Reading a minibinder's interface with a transcriptional regulator

The starting design is a 78-residue minibinder that sits against a transcriptional regulator from Oscillochloridaceae, or possibly one domain of it.

Target sequence: MQKTRLKLVTIITEAILEDRMVRELKQLGVRGYTVTGEVRGEGTRGLPTVDFDGQSVRIETLVGHELADQIMAYVAENYFADYAVIVYSLDAEVLRSEKYL

Starting design: EVDYIGEATQLSDTEARLDIYDLNNKLVSSTIIPLSSILDANGNPKTLTVVVDGKTYSGQVHRSRRNDRKFPMQLREV

The binder's first strand and nearby loops lie along the target helix bearing R20 and R23. Its sixth strand and the loop before it cover the target's E14, I16 and the loop around D82 and Y83. Nothing here is measured in a lab: the structures and the effects of changes are all computed. Each variant changes only the binder and is compared with the parent sequence, the best design up to that point.

1. Q: What comes of changing I to V at position 5 and L to E at position 23? A: In the binder, I5 rests on the target's R20 and L23 on its R23. The pair is predicted to strengthen binding and enters the parent sequence. V5 touches the target's D19 and R20, while the backbones of binder V2 and D22 gain hydrogen bonds to target R23. E23 hardly touches that arginine but may suit its charged surroundings better than leucine. Neither change can take sole credit.

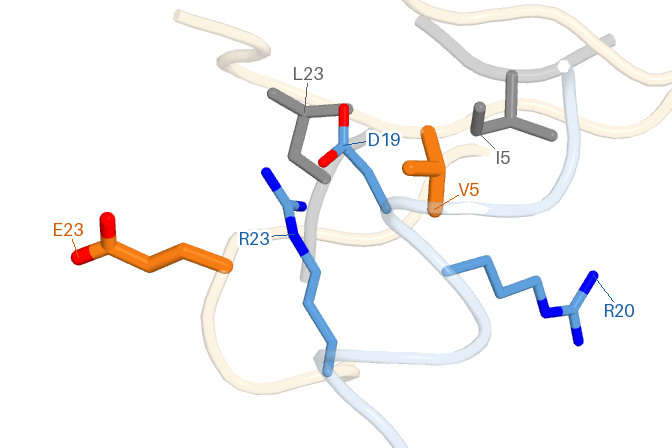
I to V at position 5 and L to E at position 23 beside target D19, R20 and R23, with old side chains gray, new ones orange and target residues blue. Only one of the repeated predictions is pictured each time, with dashes for its possible hydrogen bonds; the text follows the consensus of the predictions, so the two can differ.

2. Q: What about S to A at position 64 with Q to N at position 74? A: Loop residue S64 hydrogen-bonds to the target's D82 backbone and touches its Y83, while Q74, in the sixth strand, meets target I16 and D19. The modelled interface improves, and both changes are kept. A64 retains the Y83 contact and N74 a hydrogen bond to the I16 backbone. Binder R66 gains a backbone-to-backbone bond with target D82, so the smaller residues may let the loop settle differently.

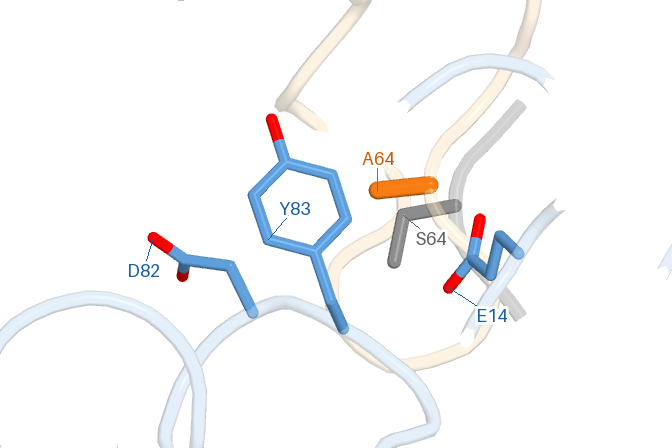
S to A at position 64, with target E14, D82 and Y83.

3. Q: How does V to P at position 2 fare with M to L at position 73? A: V2 touches the target's D19 and bonds through its backbone to target R23, whereas M73 only grazes target I16. Computed binding holds steady, and the parent sequence stays. P2 and L73 reproduce those contacts, probably because proline still offers a backbone carbonyl and position 73 is peripheral.

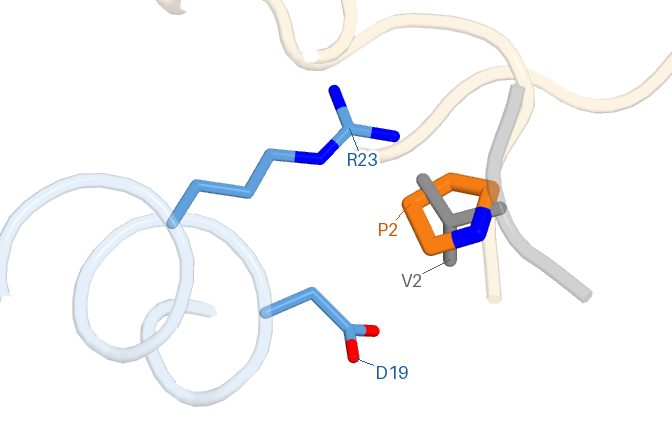
V to P at position 2, with target D19 and R23.

4. Q: What follows from E to L at position 23 and R to K at position 65? A: E23 skims the target's R23. R65 lies against target E14 and A84 and hydrogen-bonds to E14, Q55 and S56. Computed binding goes down, so the variant is dropped. L23 leans on the arginine again, and K65 loses the Q55 and S56 bonds. Either could be responsible, though a cost for leucine would agree with the first variant.

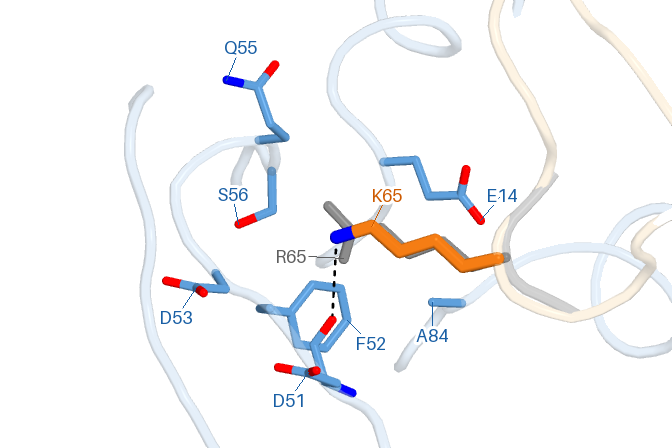
R to K at position 65, with target residues including E14, Q55, S56 and A84.

5. Q: What does N to Y at position 67 do? A: N67 hydrogen-bonds to the target's D82 through both side chain and backbone. The modelled interface is about as good as before, and the change is not kept. Y67 loses the side-chain bond but retains the backbone bond and packing, suggesting that the amide is dispensable.

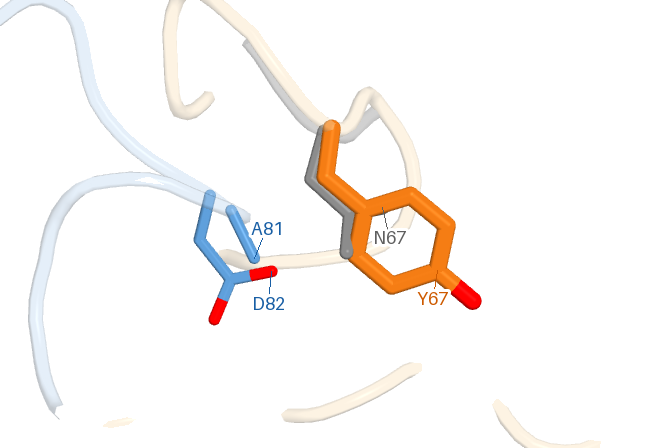
N to Y at position 67, with target A81 and D82.

6. Q: How do A to V at position 64 and R to L at position 66 play out? A: A64 sits on the target's Y83, and R66 lies along target D82 to A84, with a backbone bond to D82. The variant is predicted to weaken binding and is set aside. V64 now also touches target E14, while L66 and binder N67 lose their backbone bonds to D82. Branched valine may nudge the loop out of place, though its effect is not isolated.

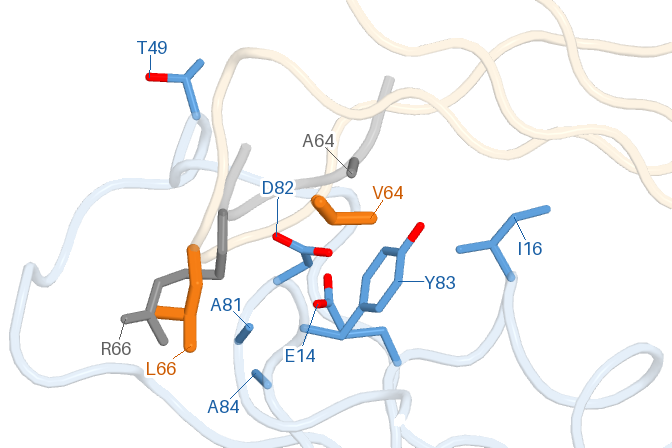
A to V at position 64 and R to L at position 66, with target residues including E14, D82, Y83 and A84.

7. Q: What happens with E to D at position 7 and K to Q at position 70? A: E7, in the first strand, forms a salt bridge with the target's R20 and a hydrogen bond with its Y83. K70, in the sixth, forms a salt bridge with target D82. The modelled interface deteriorates, and the parent sequence stands. D7 keeps its partners, but neutral Q70 merely brushes D82 and Y83. The lost charge pair is a plausible cause, as is aspartate's shorter reach.

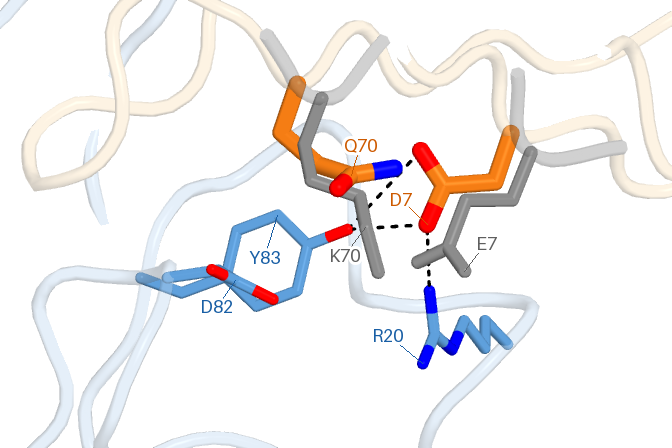
E to D at position 7 and K to Q at position 70, with target R20, D82 and Y83.

8. Q: What is the effect of D to N at position 3 and D to N at position 22? A: D3 is at the fringe of the target's R23, and D22 bonds to that arginine through its backbone. Predicted binding is essentially unchanged, so neither is adopted. The asparagines make the same contacts, which apparently need no negative charge.

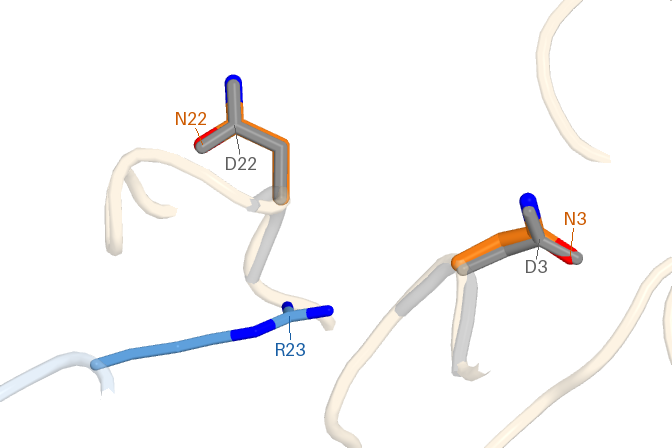
D to N at positions 3 and 22, with target R23.

9. Q: Where does A to L at position 64 lead? A: A64 lies against the ring of the target's Y83. Computed binding goes down, and alanine stays. L64 also reaches target E14, while binder R65 loses its backbone bond and packing there. As valine hinted, a bulkier side chain seems to crowd this spot.

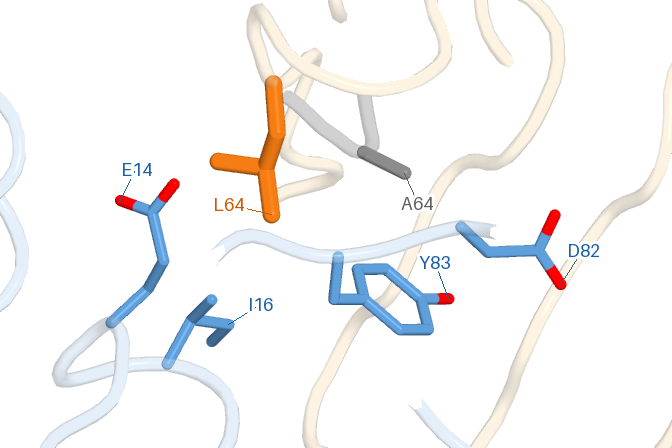
A to L at position 64, with target E14, I16, D82 and Y83.

10. Q: What about R to K at position 65 together with R to L at position 66? A: R65 contacts the target's E14, Q55, S56 and A84, and R66 runs along target D82 to A84. The modelled interface neither improves nor deteriorates, leaving the parent sequence in place. The backbone bonds to E14 and D82 survive, although the Q55 and S56 bonds go. This points toward L23 and V64 as the likelier liabilities in variants 4 and 6.

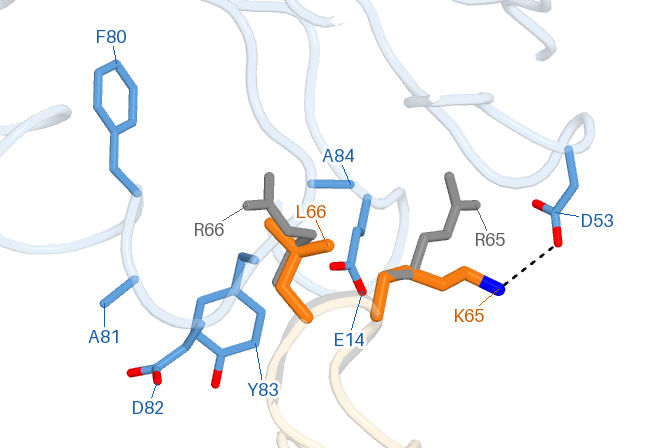
R to K at position 65 and R to L at position 66, with target residues including E14, D82, Y83 and A84.

11. Q: How does N to S at position 67 fare with M to Q at position 73? A: N67 hydrogen-bonds to the target's D82, and M73 barely reaches its I16. The pair is predicted to weaken binding sharply and is discarded. No reliable bound arrangement emerges, so contacts cannot explain the drop. Since tyrosine is tolerated at 67, a lost amide alone seems insufficient; polar Q73 might unsettle the binder's strand.

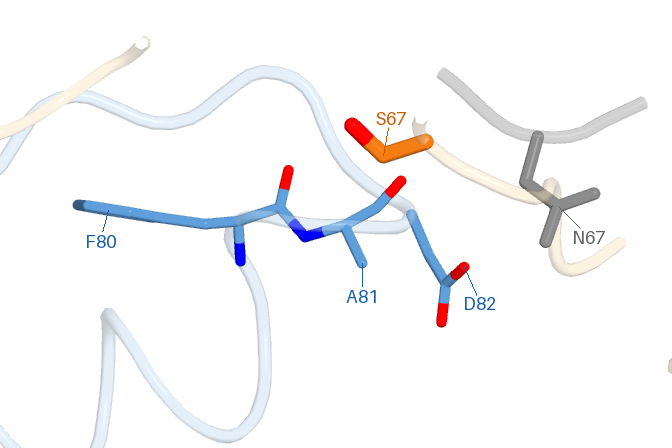
N to S at position 67, laid onto the parent's pose, with target F80, A81 and D82.

12. Q: What comes of V to I at position 5 and R to K at position 66? A: V5 rests on the target's R20 and R23, and R66 on its D82 to A84 stretch. Computed binding stays about level, and the variant is not retained. I5 adds contact with target D19, while K66 keeps the D82 backbone bond, gains one to target F80 and leaves A84. Both positions seem to accept similar side chains.

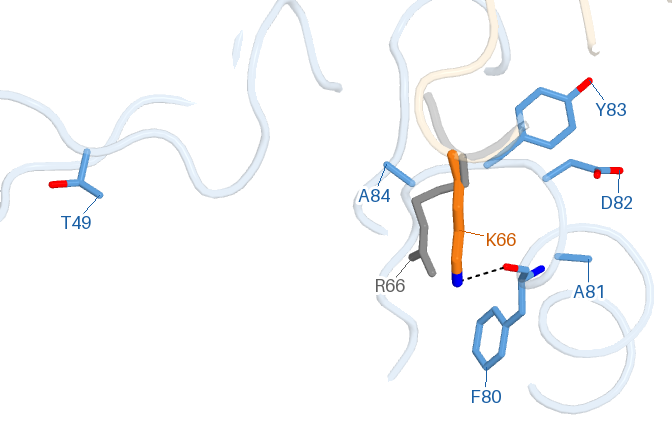
R to K at position 66, with target residues including F80, D82, Y83 and A84.

13. Q: What follows from E to K at position 7 and R to M at position 65? A: E7 links the target's R20 and Y83, while R65 sits by its E14 and A84. The modelled interface deteriorates severely, and the variant is dropped. Its placement is too uncertain to read contacts from. Lysine facing positively charged R20 is the natural suspect, but M65 is not tested separately.

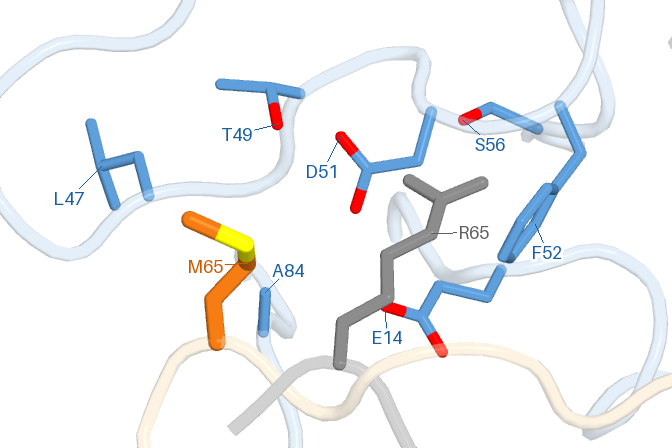
R to M at position 65, with target residues including E14, S56 and A84.

14. Q: What do E to D at position 7 and M to A at position 73 do? A: E7 pairs with the target's R20 and Y83, and M73 lies at the edge of its I16. Computed binding goes down, so the parent sequence remains. D7 holds R20 but loses Y83, and binder K70 loses its salt bridge to target D82. A second decline with aspartate suggests that glutamate's length matters, though A73 may contribute.

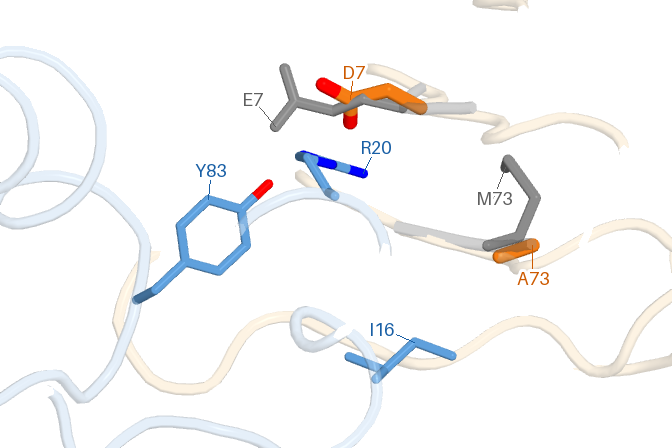
E to D at position 7 and M to A at position 73, with target I16, R20 and Y83.

15. Q: What happens with N to A at position 25? A: Loop residue N25 touches and hydrogen-bonds to the target's Q27. This change is predicted to strengthen binding and joins the parent sequence. A25 rests on target R23 and E24 instead, and binder D3 gains a backbone bond to that arginine. A methyl group probably fits the helix more snugly, outweighing the lost bond.

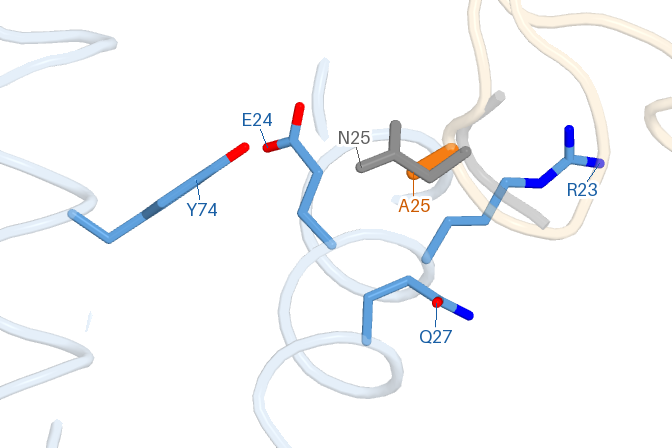
N to A at position 25, with target R23, E24, Q27 and Y74.

16. Q: Where does R to V at position 65 lead? A: R65 touches the target's E14 and A84, bonding to E14 through its own backbone and also to the backbone of target Q55. Predicted binding hardly moves, and arginine stays. V65 loses the Q55 bond but preserves the rest, suggesting that backbone placement counts for more than charge here.

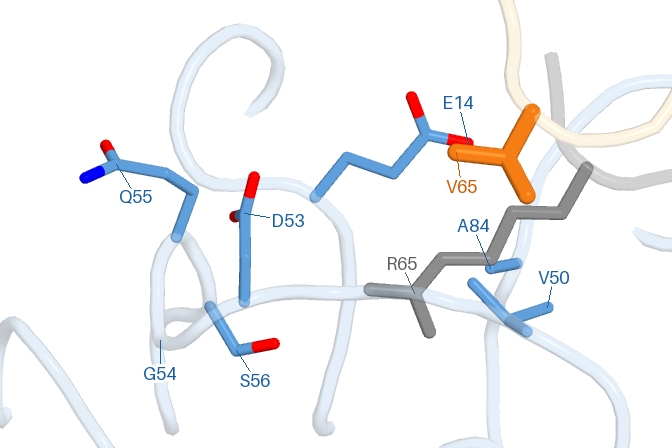
R to V at position 65, with target residues including E14, Q55 and A84.

17. Q: How do E to W at position 7 and A to H at position 25 play out? A: E7 engages the target's R20 and Y83, and A25 nestles against its R23 and E24. Computed binding goes down steeply, and the variant is set aside. There is no trustworthy bound structure to inspect. Tryptophan cannot form the salt bridge and histidine may crowd the helix, so either or both could be responsible.

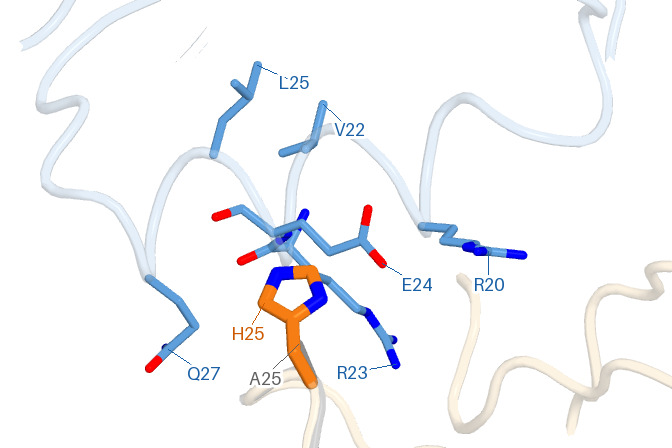
A to H at position 25, laid onto the parent's pose, with target residues including R23, E24 and Q27.

18. Q: What is the effect of D to T at position 3 and E to Q at position 23? A: D3 bonds through its backbone to the target's R23, which binder E23 scarcely touches. The modelled interface is much the same, so neither change is kept. T3 preserves the bond and Q23 lies against the arginine, suggesting that position 23 can be polar without being charged.

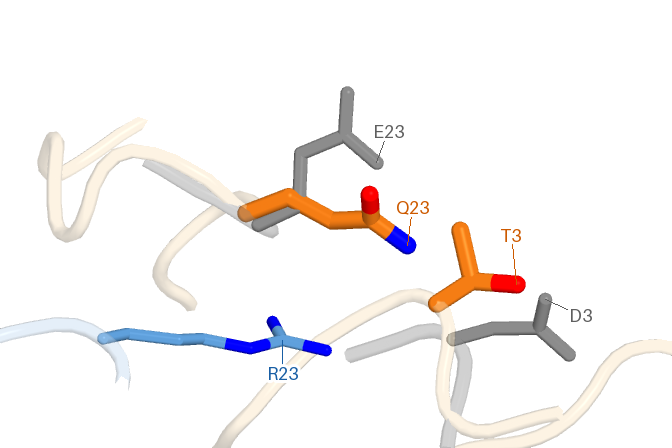
D to T at position 3 and E to Q at position 23, with target R23.

19. Q: What about E to D at position 23 with R to K at position 66? A: E23 grazes the target's R23, and R66 follows target D82 to A84. Computed binding shows no real shift, and the parent sequence stands. D23 remains peripheral, while K66 keeps arginine's contacts and adds a bond to the target's F80 backbone. Similar chemistry again seems to serve equally well.

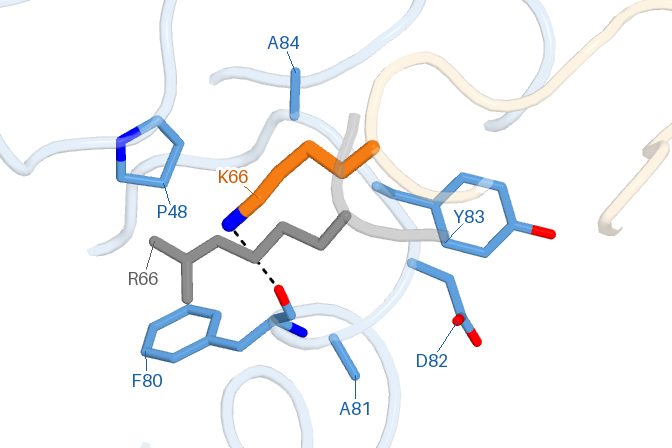
R to K at position 66, with target residues including F80, D82, Y83 and A84.

The best design overall is variant 15, carrying V5, E23, A25, A64 and N74. It has a confidently modelled interface and is predicted to bind far better than the start.

Final design: EVDYVGEATQLSDTEARLDIYDENAKLVSSTIIPLSSILDANGNPKTLTVVVDGKTYSGQVHRARRNDRKFPMNLREV

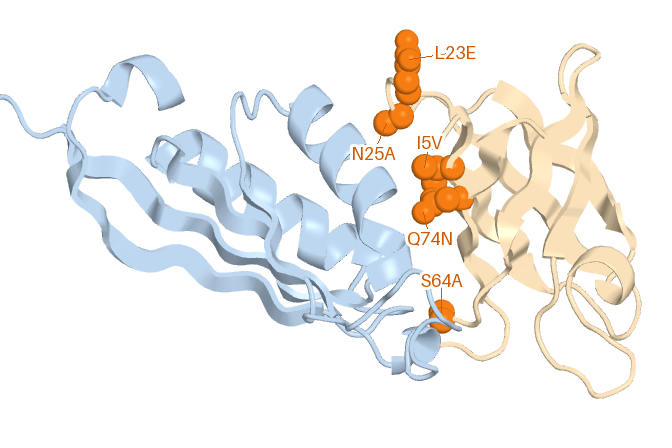
The whole final complex, with the target pale blue, the binder pale orange and side chains that differ from the start as orange spheres.

For this target, the predictions favor glutamate at binder position 7, reaching the target's R20 and Y83, and probably lysine at 70, pairing with its D82. They favor alanine at 25 against the target's helix and at 64 against its Y83, valine or isoleucine at 5, and a polar residue at 23. Binder H62, P72 and N74 cover target I16, though the first two are never varied and N74 is never tested alone.

Much of the remaining modelled interface uses the binder's backbone: positions 2, 3 and 22 bond to target R23, and 65 to 67 bond to target E14 and D82. These positions accept some quite different side chains.

The clearest thing the predictions advise against is bulk at 64. On evidence from paired changes, they also disfavor a shorter, positive or aromatic residue at 7, leucine at 23, histidine at 25, glutamine at 70 and serine at 67 combined with glutamine at 73. Methionine or leucine looks the safer choice at 73.